Student: The target is chromosomal protein MC1: MSEKKYFVLMENGKDTSTVYHNKQPRQAALKAANKGHKDIRLRERGTDKVHVFTGQRNQVPKPASAPAWLKGDTVWKANVSKVGIERL

The starting design is a nanobody, numbered sequentially along its chain: QVQLQESGGGLVQAGGSLRLSCAASEHLDYDYVLGWFRQAPGKEREFVAAIIWSGGETYYADSVKGRFTISRDNAKRTQYLQMSSLKPEDTAVYYCAASYGRYYDEENGFIDYWGQGTQVTVSS

Computed backbone of the complex, before any changes:
């Protein structure tokens, strides 16, 4: 079982105040994509390792598992694609 | 990062009442939905109640309608679940949850943040 790590969202080559606490960088990237980020750069806190993803969100039919409070026929689904790793 | 901290759980006699609280570490945006889920031993986690932060509209599982009331206090960044007429079948770990609008993904599902859980035990 891997422990959670801190991933700092970067913009314009610099850390932002947004930090995700997840086991894997893909989980953090999905949270960033849900907020509308398309170019996603996540630095492991305390390191120079930056995980790079592209992100998008699309309207899709609401799945049967959707919570009761979600009305309507569609929801937004986030997806990410791993680009690679960069070193600062 | 949002952290959710539950409190107010404990042991209570059937027919009794408890109020659960869930404090957020940061101010939640108006797009968030706040809620409670519960999980009894050997069962799947189930929805209990939710409140839409901006409009205050509430939703309840059929099993708790009329007995539980969810509310929020924007200034304290806290939501509350008032539980009344408690039954032994309400015994579970109760989890505070937050969802950012109408978004989901296959890793995180519809819930973006979970609390650690607080035990509620209803004795007969």
């Amino acid at each position: 079982m891997s422990e959670k790590k801190y991933f700092v969202l970067m913009e314009n080559g610099k850390d932002t105040s947004t930090v995700y606490h997840n086991k894997q960088p893909r989980q953090a990237a999905l949270k960033a994509a849900n907020k509308g980020h398309k170019d996603i750069r996540l630095r492991e806190r305390g390191t120079d390792k930056v995980h790079v993803f592209t992100g998008q969100r699309n309207q899709v039919p609401k799945p049967a598992s959707a919570p009761a409070w979600l009305k309507g026929d569609t929801v937004w689904k986030a997806n990410v694609s791993k680009v690679g790793i960069e070193r600062l | 990062q949002v952290q959710l901290q539950e409190s107010g759980g404990g042991l209570v006699q059937a027919g009794g009442s408890l109020r659960l609280s869930c404090a957020a570490s940061e101010h939640l945006d108006y797009d968030y939905v706040l809620g409670w889920f519960r999980q009894a031993p050997g069962k799947e986690r189930e929805f209990v109640a939710a409140i839409i932060w901006s409009g205050g509209e509430t939703y309840y599982a059929d099993s708790v309608k009329g007995r539980f009331t969810i509310s929020r206090d924007n200034a304290k960044r806290t939501q509350y679940l008032q539980m009344s007429s408690l039954k032994p079948e309400d015994t579970a770990v109760y989890y505070c949850a937050a969802s950012y609008g109408r978004y989901y993904d296959e890793e995180n599902g519809f819930i973006d943040y979970w609390g650690q859980g607080t035990q509620v035990t209803v004795s007969s």

How does it sit?

Tutor: Its CDR3 loop makes most of the contacts. Binder Arg102 and Tyr104 pair backbone to backbone with the target strand carrying Trp76 and Ala78. Binder Asp105, Glu107 and Asn108 meet the helix running through target Gln27, Leu30 and Asn34. Binder Phe110 rests against the target's Pro63 to Leu70 loop, whose Trp69 lies among binder Val33, Phe37, Phe47, Ala50, Tyr59 and Ile111. All structures and binding outcomes here are predictions from modeled complexes, not measurements.

Student: In the first trial, is p.Tyr32His/p.Asn108Asp/p.Phe110Leu/p.Asp112Ser good or bad for binding?

Tutor: Bad, by prediction, and no reliable pose emerges. Binder Tyr32 and Asn108 originally hydrogen-bond to target Lys35 and the Gln27 backbone, while Asp112 only grazes target Lys31. Leucine may cover target Pro63, Ala66, Pro67 and Leu70 less well than Phe110's ring, but no single change can be blamed.

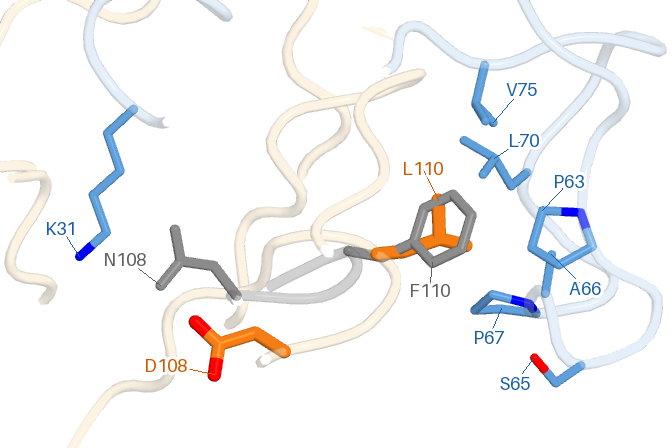
Binder p.Phe110Leu and p.Asn108Asp near target Lys31, Pro63, Pro67 and Leu70, with old side chains gray, new ones orange and target residues blue. These views use one predicted model apiece and draw its polar contacts as dashes; the discussion ignores those that don't recur across predictions.

Student: What is the expected binding outcome of p.Asp29Glu/p.Tyr103Phe/p.Tyr104Asp/p.Glu107Asn?

Tutor: Probably diminished binding, with no dependable placement. Binder Tyr103 hydrogen-bonds to target Arg57, and phenylalanine lacks its hydroxyl. Binder Tyr104 lies against target Pro63, Val75 and Lys77, a largely nonpolar surface that a short acid presumably suits poorly. Binder Glu107's contact with target Leu30 is also at stake, whereas Asp29 is peripheral.

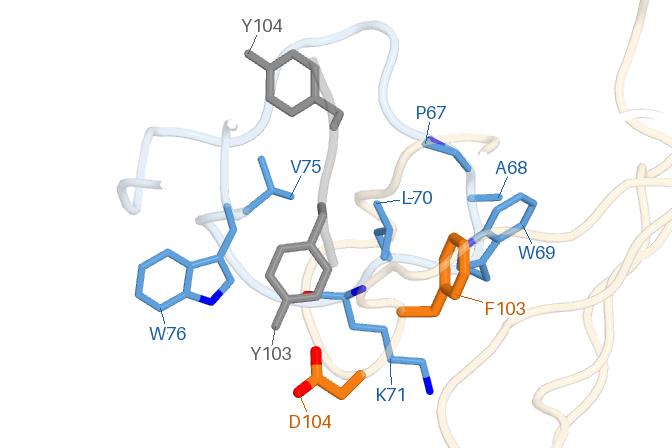
Binder p.Tyr104Asp and p.Tyr103Phe laid onto the earlier design's pose, with target Trp69, Leu70, Val75 and Trp76.

Student: Identify the impact of p.Phe110Asn/p.Ile111Ser on binding strength.

Tutor: Predicted strength decreases, and the pose becomes uncertain. Binder Phe110 covers the target's proline-containing loop and Ile111 touches its Trp69. Smaller, polar replacements probably give up that hydrophobic burial.

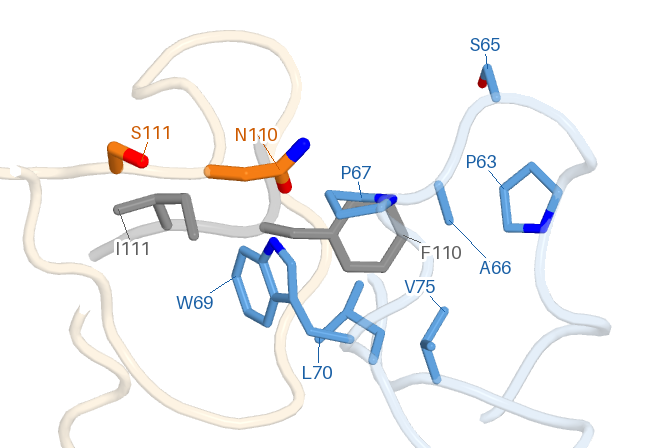
Binder p.Phe110Asn and p.Ile111Ser beside target Pro63, Pro67, Trp69 and Leu70.

Student: Is binding gained or reduced with p.Arg102Tyr/p.Glu107Asp/p.Asn108Gln/p.Tyr113Phe?

Tutor: Reduced, in the model, with no trustworthy pose. Binder Arg102 hydrogen-bonds to the backbone of target Lys71 and Thr74, which tyrosine is unlikely to reproduce. The changes at binder 107 and 108 alter side-chain reach toward the target helix, and Tyr113 only skims target Lys31.

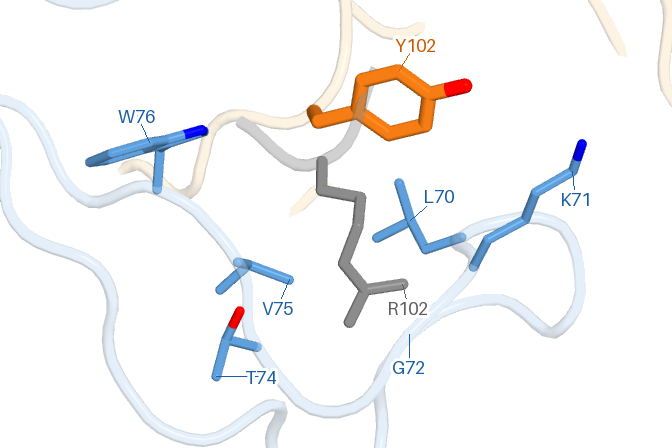
Binder p.Arg102Tyr with target Leu70, Lys71, Thr74 and Trp76.

Student: I'm worried p.Tyr103Trp/p.Asp105Lys might wreck binding. Should I be?

Tutor: Yes, binding is predicted to worsen, and no clear pose remains. Tryptophan adds bulk where binder Tyr103 fits among target Asn34, Arg57 and Trp76. Lysine replaces binder Asp105, which hydrogen-bonds to target Asn34, with a long positive chain near a lysine-rich helix. Either could interfere.

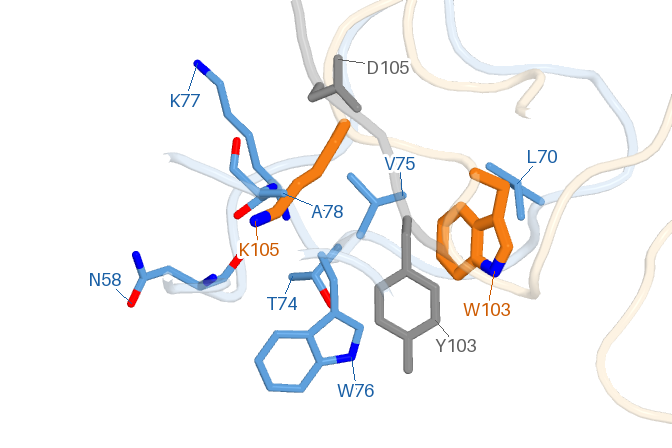
Binder p.Tyr103Trp and p.Asp105Lys laid onto the earlier design's pose, with target Val75, Trp76, Lys77 and Ala78.

Student: Good or bad for binding: p.Glu57Tyr/p.Asp105Gln?

Tutor: Bad, the prediction says, without a settled pose. Binder Glu57, in CDR2, only brushes target Lys71. Binder Asp105 sits against target Leu30 and bonds to Asn34, and glutamine may be too long for that spot. Both changes also remove negative charge facing a basic target.

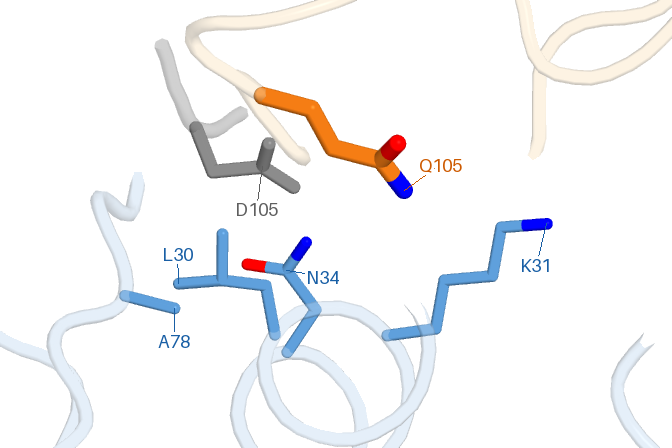
Binder p.Asp105Gln among target Leu30, Lys31, Asn34 and Ala78.

Student: What outcome is expected for p.Glu106Gly/p.Asn108Gly?

Tutor: Probably weaker binding, with the placement unresolved. Glycine can supply neither binder Glu106's salt bridge to target Lys77 nor Asn108's side-chain bond to the target Gln27 backbone. The glycines may also make CDR3 too flexible.

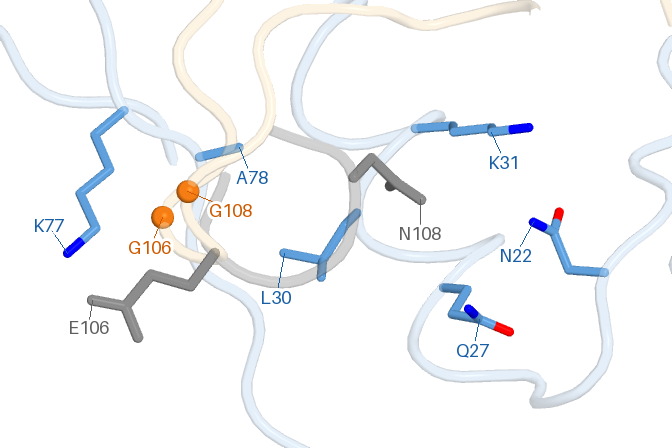
Binder p.Asn108Gly and p.Glu106Gly laid onto the earlier design's pose, with target Gln27, Leu30, Lys31 and Lys77.

Student: How does p.Glu57Gln/p.Glu107Gln/p.Ile111Met/p.Tyr113Leu affect binding strength?

Tutor: Computed strength decreases, and no pose is convincing. Binder Glu57 and Tyr113 are marginal contacts, while Glu107 lies on target Leu30 and Ile111 on target Trp69. These fairly mild changes have no obvious culprit, though lost negative charge may contribute.

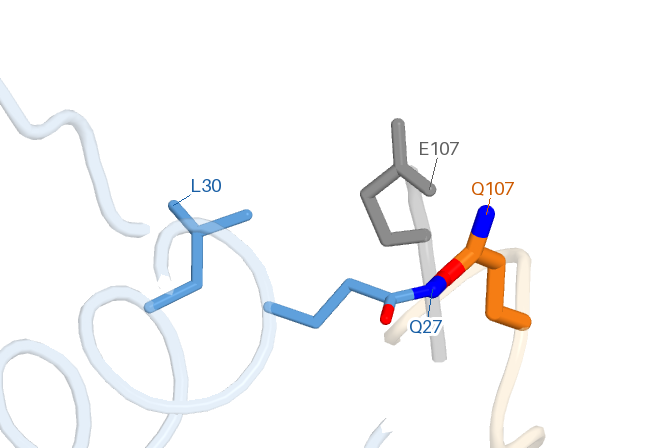
Binder p.Glu107Gln beside target Gln27 and Leu30.

Student: Is binding gained or reduced with p.Tyr59Val/p.Ser99Thr/p.Tyr100Phe/p.Phe110Leu?

Tutor: Reduced, according to the model, which cannot place it reliably. Binder Tyr59 touches target Trp69 and hydrogen-bonds to Lys71, and valine has neither ring nor hydroxyl. Binder Phe110 also loses its ring, so aromatic cover of the target loop probably suffers. The changes at binder Ser99, near target Trp69, and Tyr100, against target Lys35, are subtler.

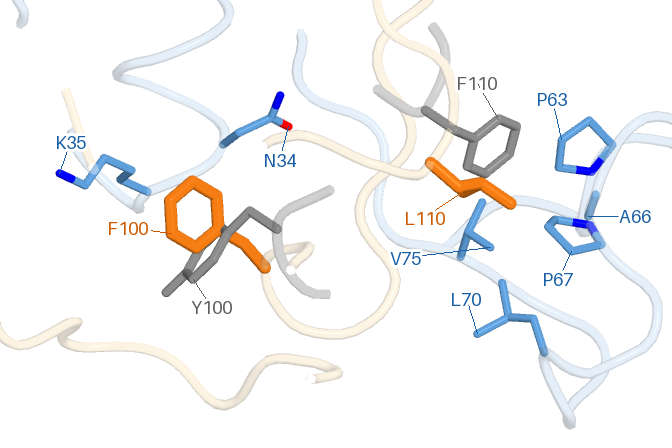
Binder p.Phe110Leu and p.Tyr100Phe with target Lys35, Pro63, Pro67 and Leu70.

Student: Should I worry that p.Tyr103Ser/p.Asp105Asn might wreck binding?

Tutor: No, it is predicted to enhance it, and this becomes the best design so far. Binder Ser103 gives up tyrosine's contact with target Trp76 but still bonds to Arg57 and adds a bond to the Asn34 backbone. Binder Asn105 keeps target Leu30 and Asn34 and also reaches Ala78.

Elsewhere, binder Tyr104 now touches target Trp76, Asp112 bonds to target Asn34, and Glu106 swaps its salt bridge from target Lys77 to Arg26. A smaller residue at binder 103 may let CDR3 settle closer.

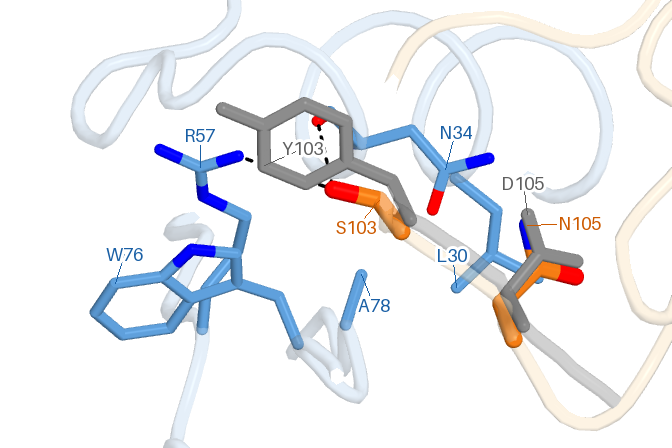
Binder p.Tyr103Ser and p.Asp105Asn among target Leu30, Asn34, Arg57, Trp76 and Ala78.

Student: With those carried forward, is p.Ile52Arg/p.Tyr100Arg good or bad for binding?

Tutor: Good, by prediction, so both join the best design so far. Binder Arg52 just grazes target Trp69, where isoleucine had no lasting contact. Binder Arg100 replaces tyrosine's packing against target Lys35 with a nearby like charge, normally unfavorable. Meanwhile, binder Ser99 settles against target Trp69, Glu106 returns to target Lys77, and Asp112 loses its bond. The contacts don't really explain the gain.

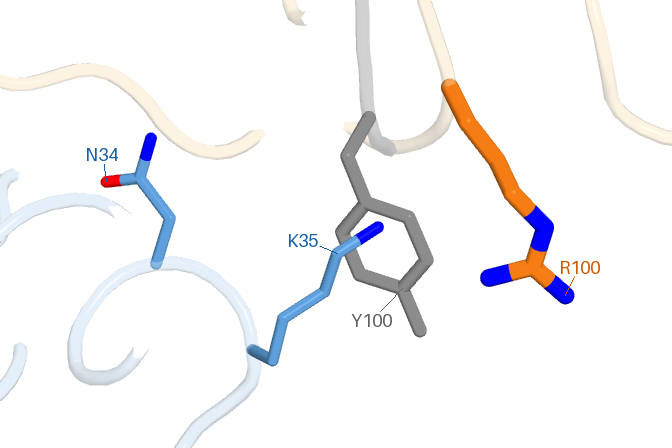
Binder p.Tyr100Arg near target Asn34 and Lys35.

Student: What is the expected outcome of p.Ser99Asp/p.Arg102Lys/p.Tyr104Phe/p.Phe110Tyr?

Tutor: Probably greatly diminished binding, with no credible pose. Aspartate at binder 99 brings charge beside target Trp69, and lysine at 102 lacks arginine's forked hydrogen-bonding head for the target backbone. Binder 104 loses a hydroxyl, while 110 gains one on a nonpolar patch. Even conservative changes may add up badly.

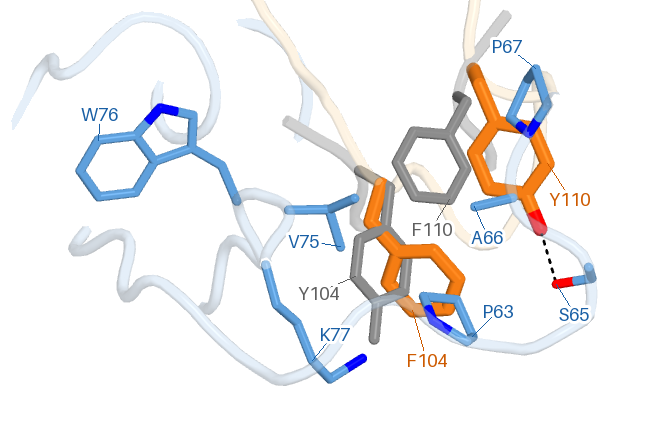
Binder p.Tyr104Phe and p.Phe110Tyr with target Pro63, Pro67, Val75 and Trp76.

Student: Identify the impact of p.Arg52His/p.Ser99Asn/p.Glu107Ile/p.Gly109Gln.

Tutor: Predicted binding strength decreases sharply. Binder His52 gains a bond to the target Trp69 backbone, Asn99 keeps touching that residue, and Gln109 finds no stable partner. Binder Ile107 lies against target Arg26, Gln27 and Leu30 but loses the salt bridge that Glu107 makes with Arg26 in the best design so far. Binder Ser103 also loses its bond to the target Asn34 backbone. Those polar contacts may matter more than added packing.

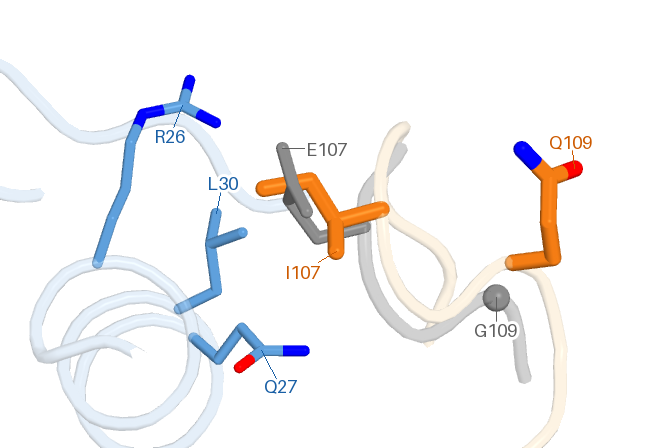
Binder p.Glu107Ile and p.Gly109Gln with target Arg26, Gln27 and Leu30.

Student: Is binding gained or reduced with p.Arg102Lys/p.Tyr104Asp/p.Asn105Pro/p.Gly109Asn?

Tutor: Greatly reduced in the prediction, and the pose is undetermined. Both binder residues that pair with the target strand change. Proline at binder 105 cannot make asparagine's side-chain bond to target Asn34, and replacing Gly109, near that same residue, may further constrain CDR3.

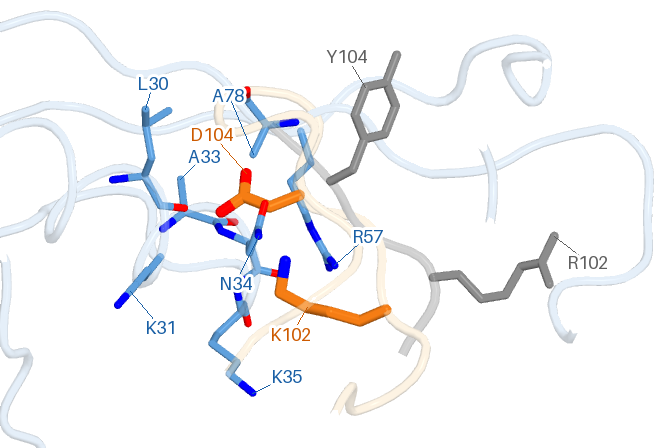
Binder p.Tyr104Asp and p.Arg102Lys laid onto the earlier design's pose, with target Leu30, Asn34, Lys35 and Arg57.

Student: I'm worried about p.Val33Met/p.Ala50Trp. Should I be?

Tutor: Yes, binding is predicted to worsen. Both larger side chains still touch target Trp69, and binder Trp50 adds target Pro67. However, binder Phe47 and Ile111 lose Trp69, and Asn105 loses its bond to target Asn34. The added bulk seems to crowd an already filled pocket.

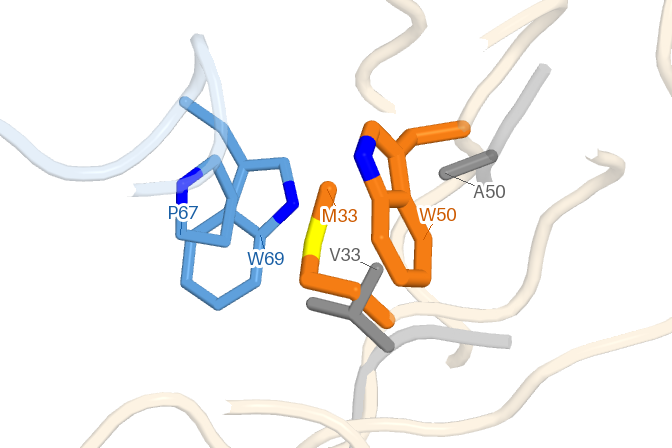
Binder p.Ala50Trp and p.Val33Met beside target Pro67 and Trp69.

Student: Good or bad for binding: p.Tyr104Asp/p.Phe110Asn?

Tutor: Very bad, as modeled, with no reliable placement. Both binder rings lie against target Pro63 and Val75, with Tyr104 extending to target Trp76 and Phe110 to target Leu70. Short polar replacements probably dismantle a shared hydrophobic core.

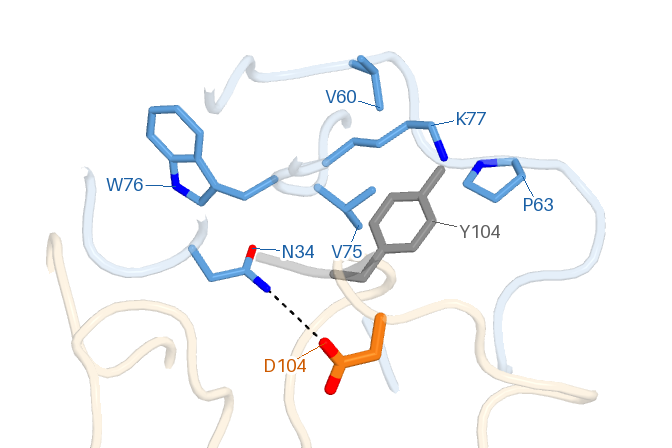
Binder p.Tyr104Asp with target Pro63, Val75, Trp76 and Lys77.

Student: What do you expect from p.Arg52Tyr/p.Gly55Asp/p.Ser103Tyr/p.Asn105Asp?

Tutor: Probably diminished binding. In CDR2, binder Tyr52 gains bonds to the backbone of target Trp69 and Lys71, and Asp55 gains a salt bridge to Lys71. But binder Tyr103 trades serine's hydrogen bonds for packing on target Arg57 and Trp76, and Asp105 lets go of target Ala78. Binder Arg102 also loses its bonds to target Lys71 and Thr74. The CDR3 losses apparently outweigh the CDR2 gains.

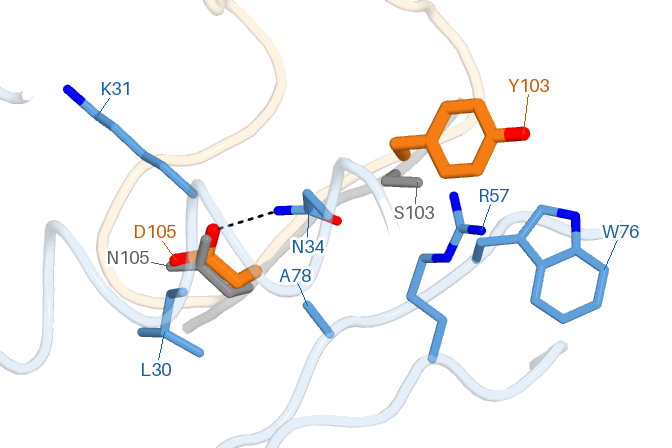
Binder p.Asn105Asp and p.Ser103Tyr among target Leu30, Asn34, Arg57 and Trp76.

Student: What does p.Tyr30Ser/p.Ser99Ala/p.Asn105Asp/p.Glu106Gln do to binding strength?

Tutor: Predicted strength increases, making this the best design so far. Binder position 30 has no steady contact before or after, Ala99 eases off target Trp69, and Gln106 gives up the salt bridge to target Lys77. Binder Asp105 keeps asparagine's contacts, so aspartate appears acceptable beside Ser103.

Binder Ser103 drops its bonds to target Arg57 and the Asn34 backbone in favor of the Asn34 side chain. Binder Tyr104's backbone bonds to Asn34 too, and Asn108 bonds to the target Gln27 backbone. This closer hold on the helix may explain the gain, though no single change earns the credit.

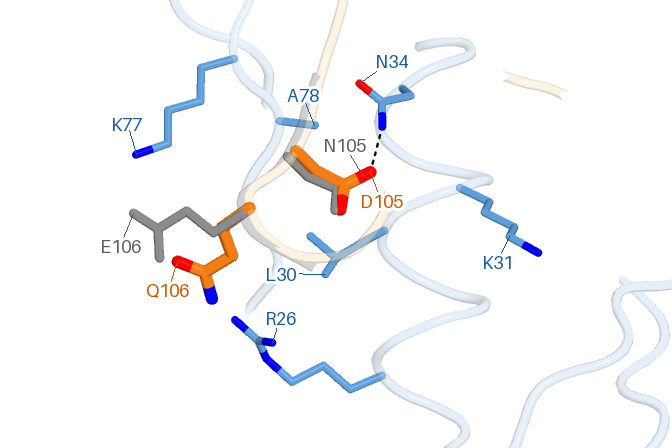
Binder p.Asn105Asp and p.Glu106Gln with target Arg26, Leu30, Asn34 and Lys77.

Student: Is binding gained or reduced with p.Arg102His/p.Tyr104Glu/p.Asn108Tyr/p.Asp112Phe?

Tutor: Much reduced, by prediction, with no dependable pose. Histidine probably cannot match binder Arg102's reach to the target backbone, and glutamate puts charge where Tyr104's ring covers target Pro63 and Val75. Bulky rings also replace binder Asn108, bonded to target Gln27, and Asp112, which only skims target Lys35.

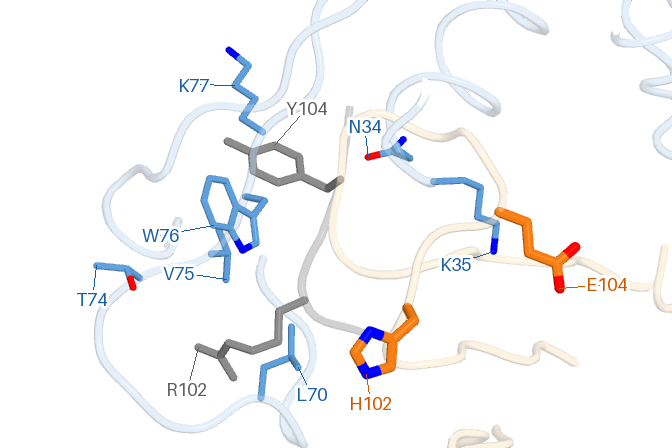
Binder p.Tyr104Glu and p.Arg102His laid onto the earlier design's pose, with target Asn34, Thr74, Val75 and Trp76.

Student: Which design is best overall?

Tutor: The one carrying p.Tyr30Ser/p.Ile52Arg/p.Ser99Ala/p.Tyr100Arg/p.Tyr103Ser/p.Glu106Gln, with binder 105 back to aspartate. It is predicted to bind far better than the starting design, though confidence in its interface is only moderate.

Its sequence is: QVQLQESGGGLVQAGGSLRLSCAASEHLDSDYVLGWFRQAPGKEREFVAAIRWSGGETYYADSVKGRFTISRDNAKRTQYLQMSSLKPEDTAVYYCAAARGRSYDQENGFIDYWGQGTQVTVSS

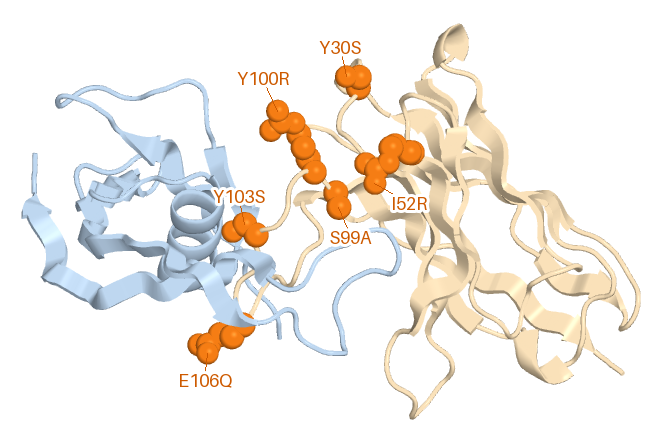
The whole final complex, target pale blue and binder pale orange, with side chains that differ from the start as orange spheres.

Student: So what does this target want from a binder?

Tutor: The predictions favor a CDR3 that pairs with the target strand at Trp76 and Ala78. Binder Arg102 supplies bonds to the nearby target backbone, while aromatic Tyr104 and Phe110 cover target Pro63, Val75 and their neighbors. Every variant changing those binder residues fares worse, though always alongside other changes.

Toward the target helix, they favor a small polar Ser103 and a short Asp or Asn at binder 105 to engage target Asn34, an acid at binder 107 for target Arg26, and Asn108 for the target Gln27 backbone. The salt bridge from binder 106 appears dispensable. Target Trp69 seems best held by compact binder Val33 and Ala50 together with Phe47, Tyr59 and Ile111.

They disfavor crowding that pocket, replacing the aromatic core with short polar or charged side chains, and gaining CDR2 contacts at the expense of CDR3's hydrogen bonds.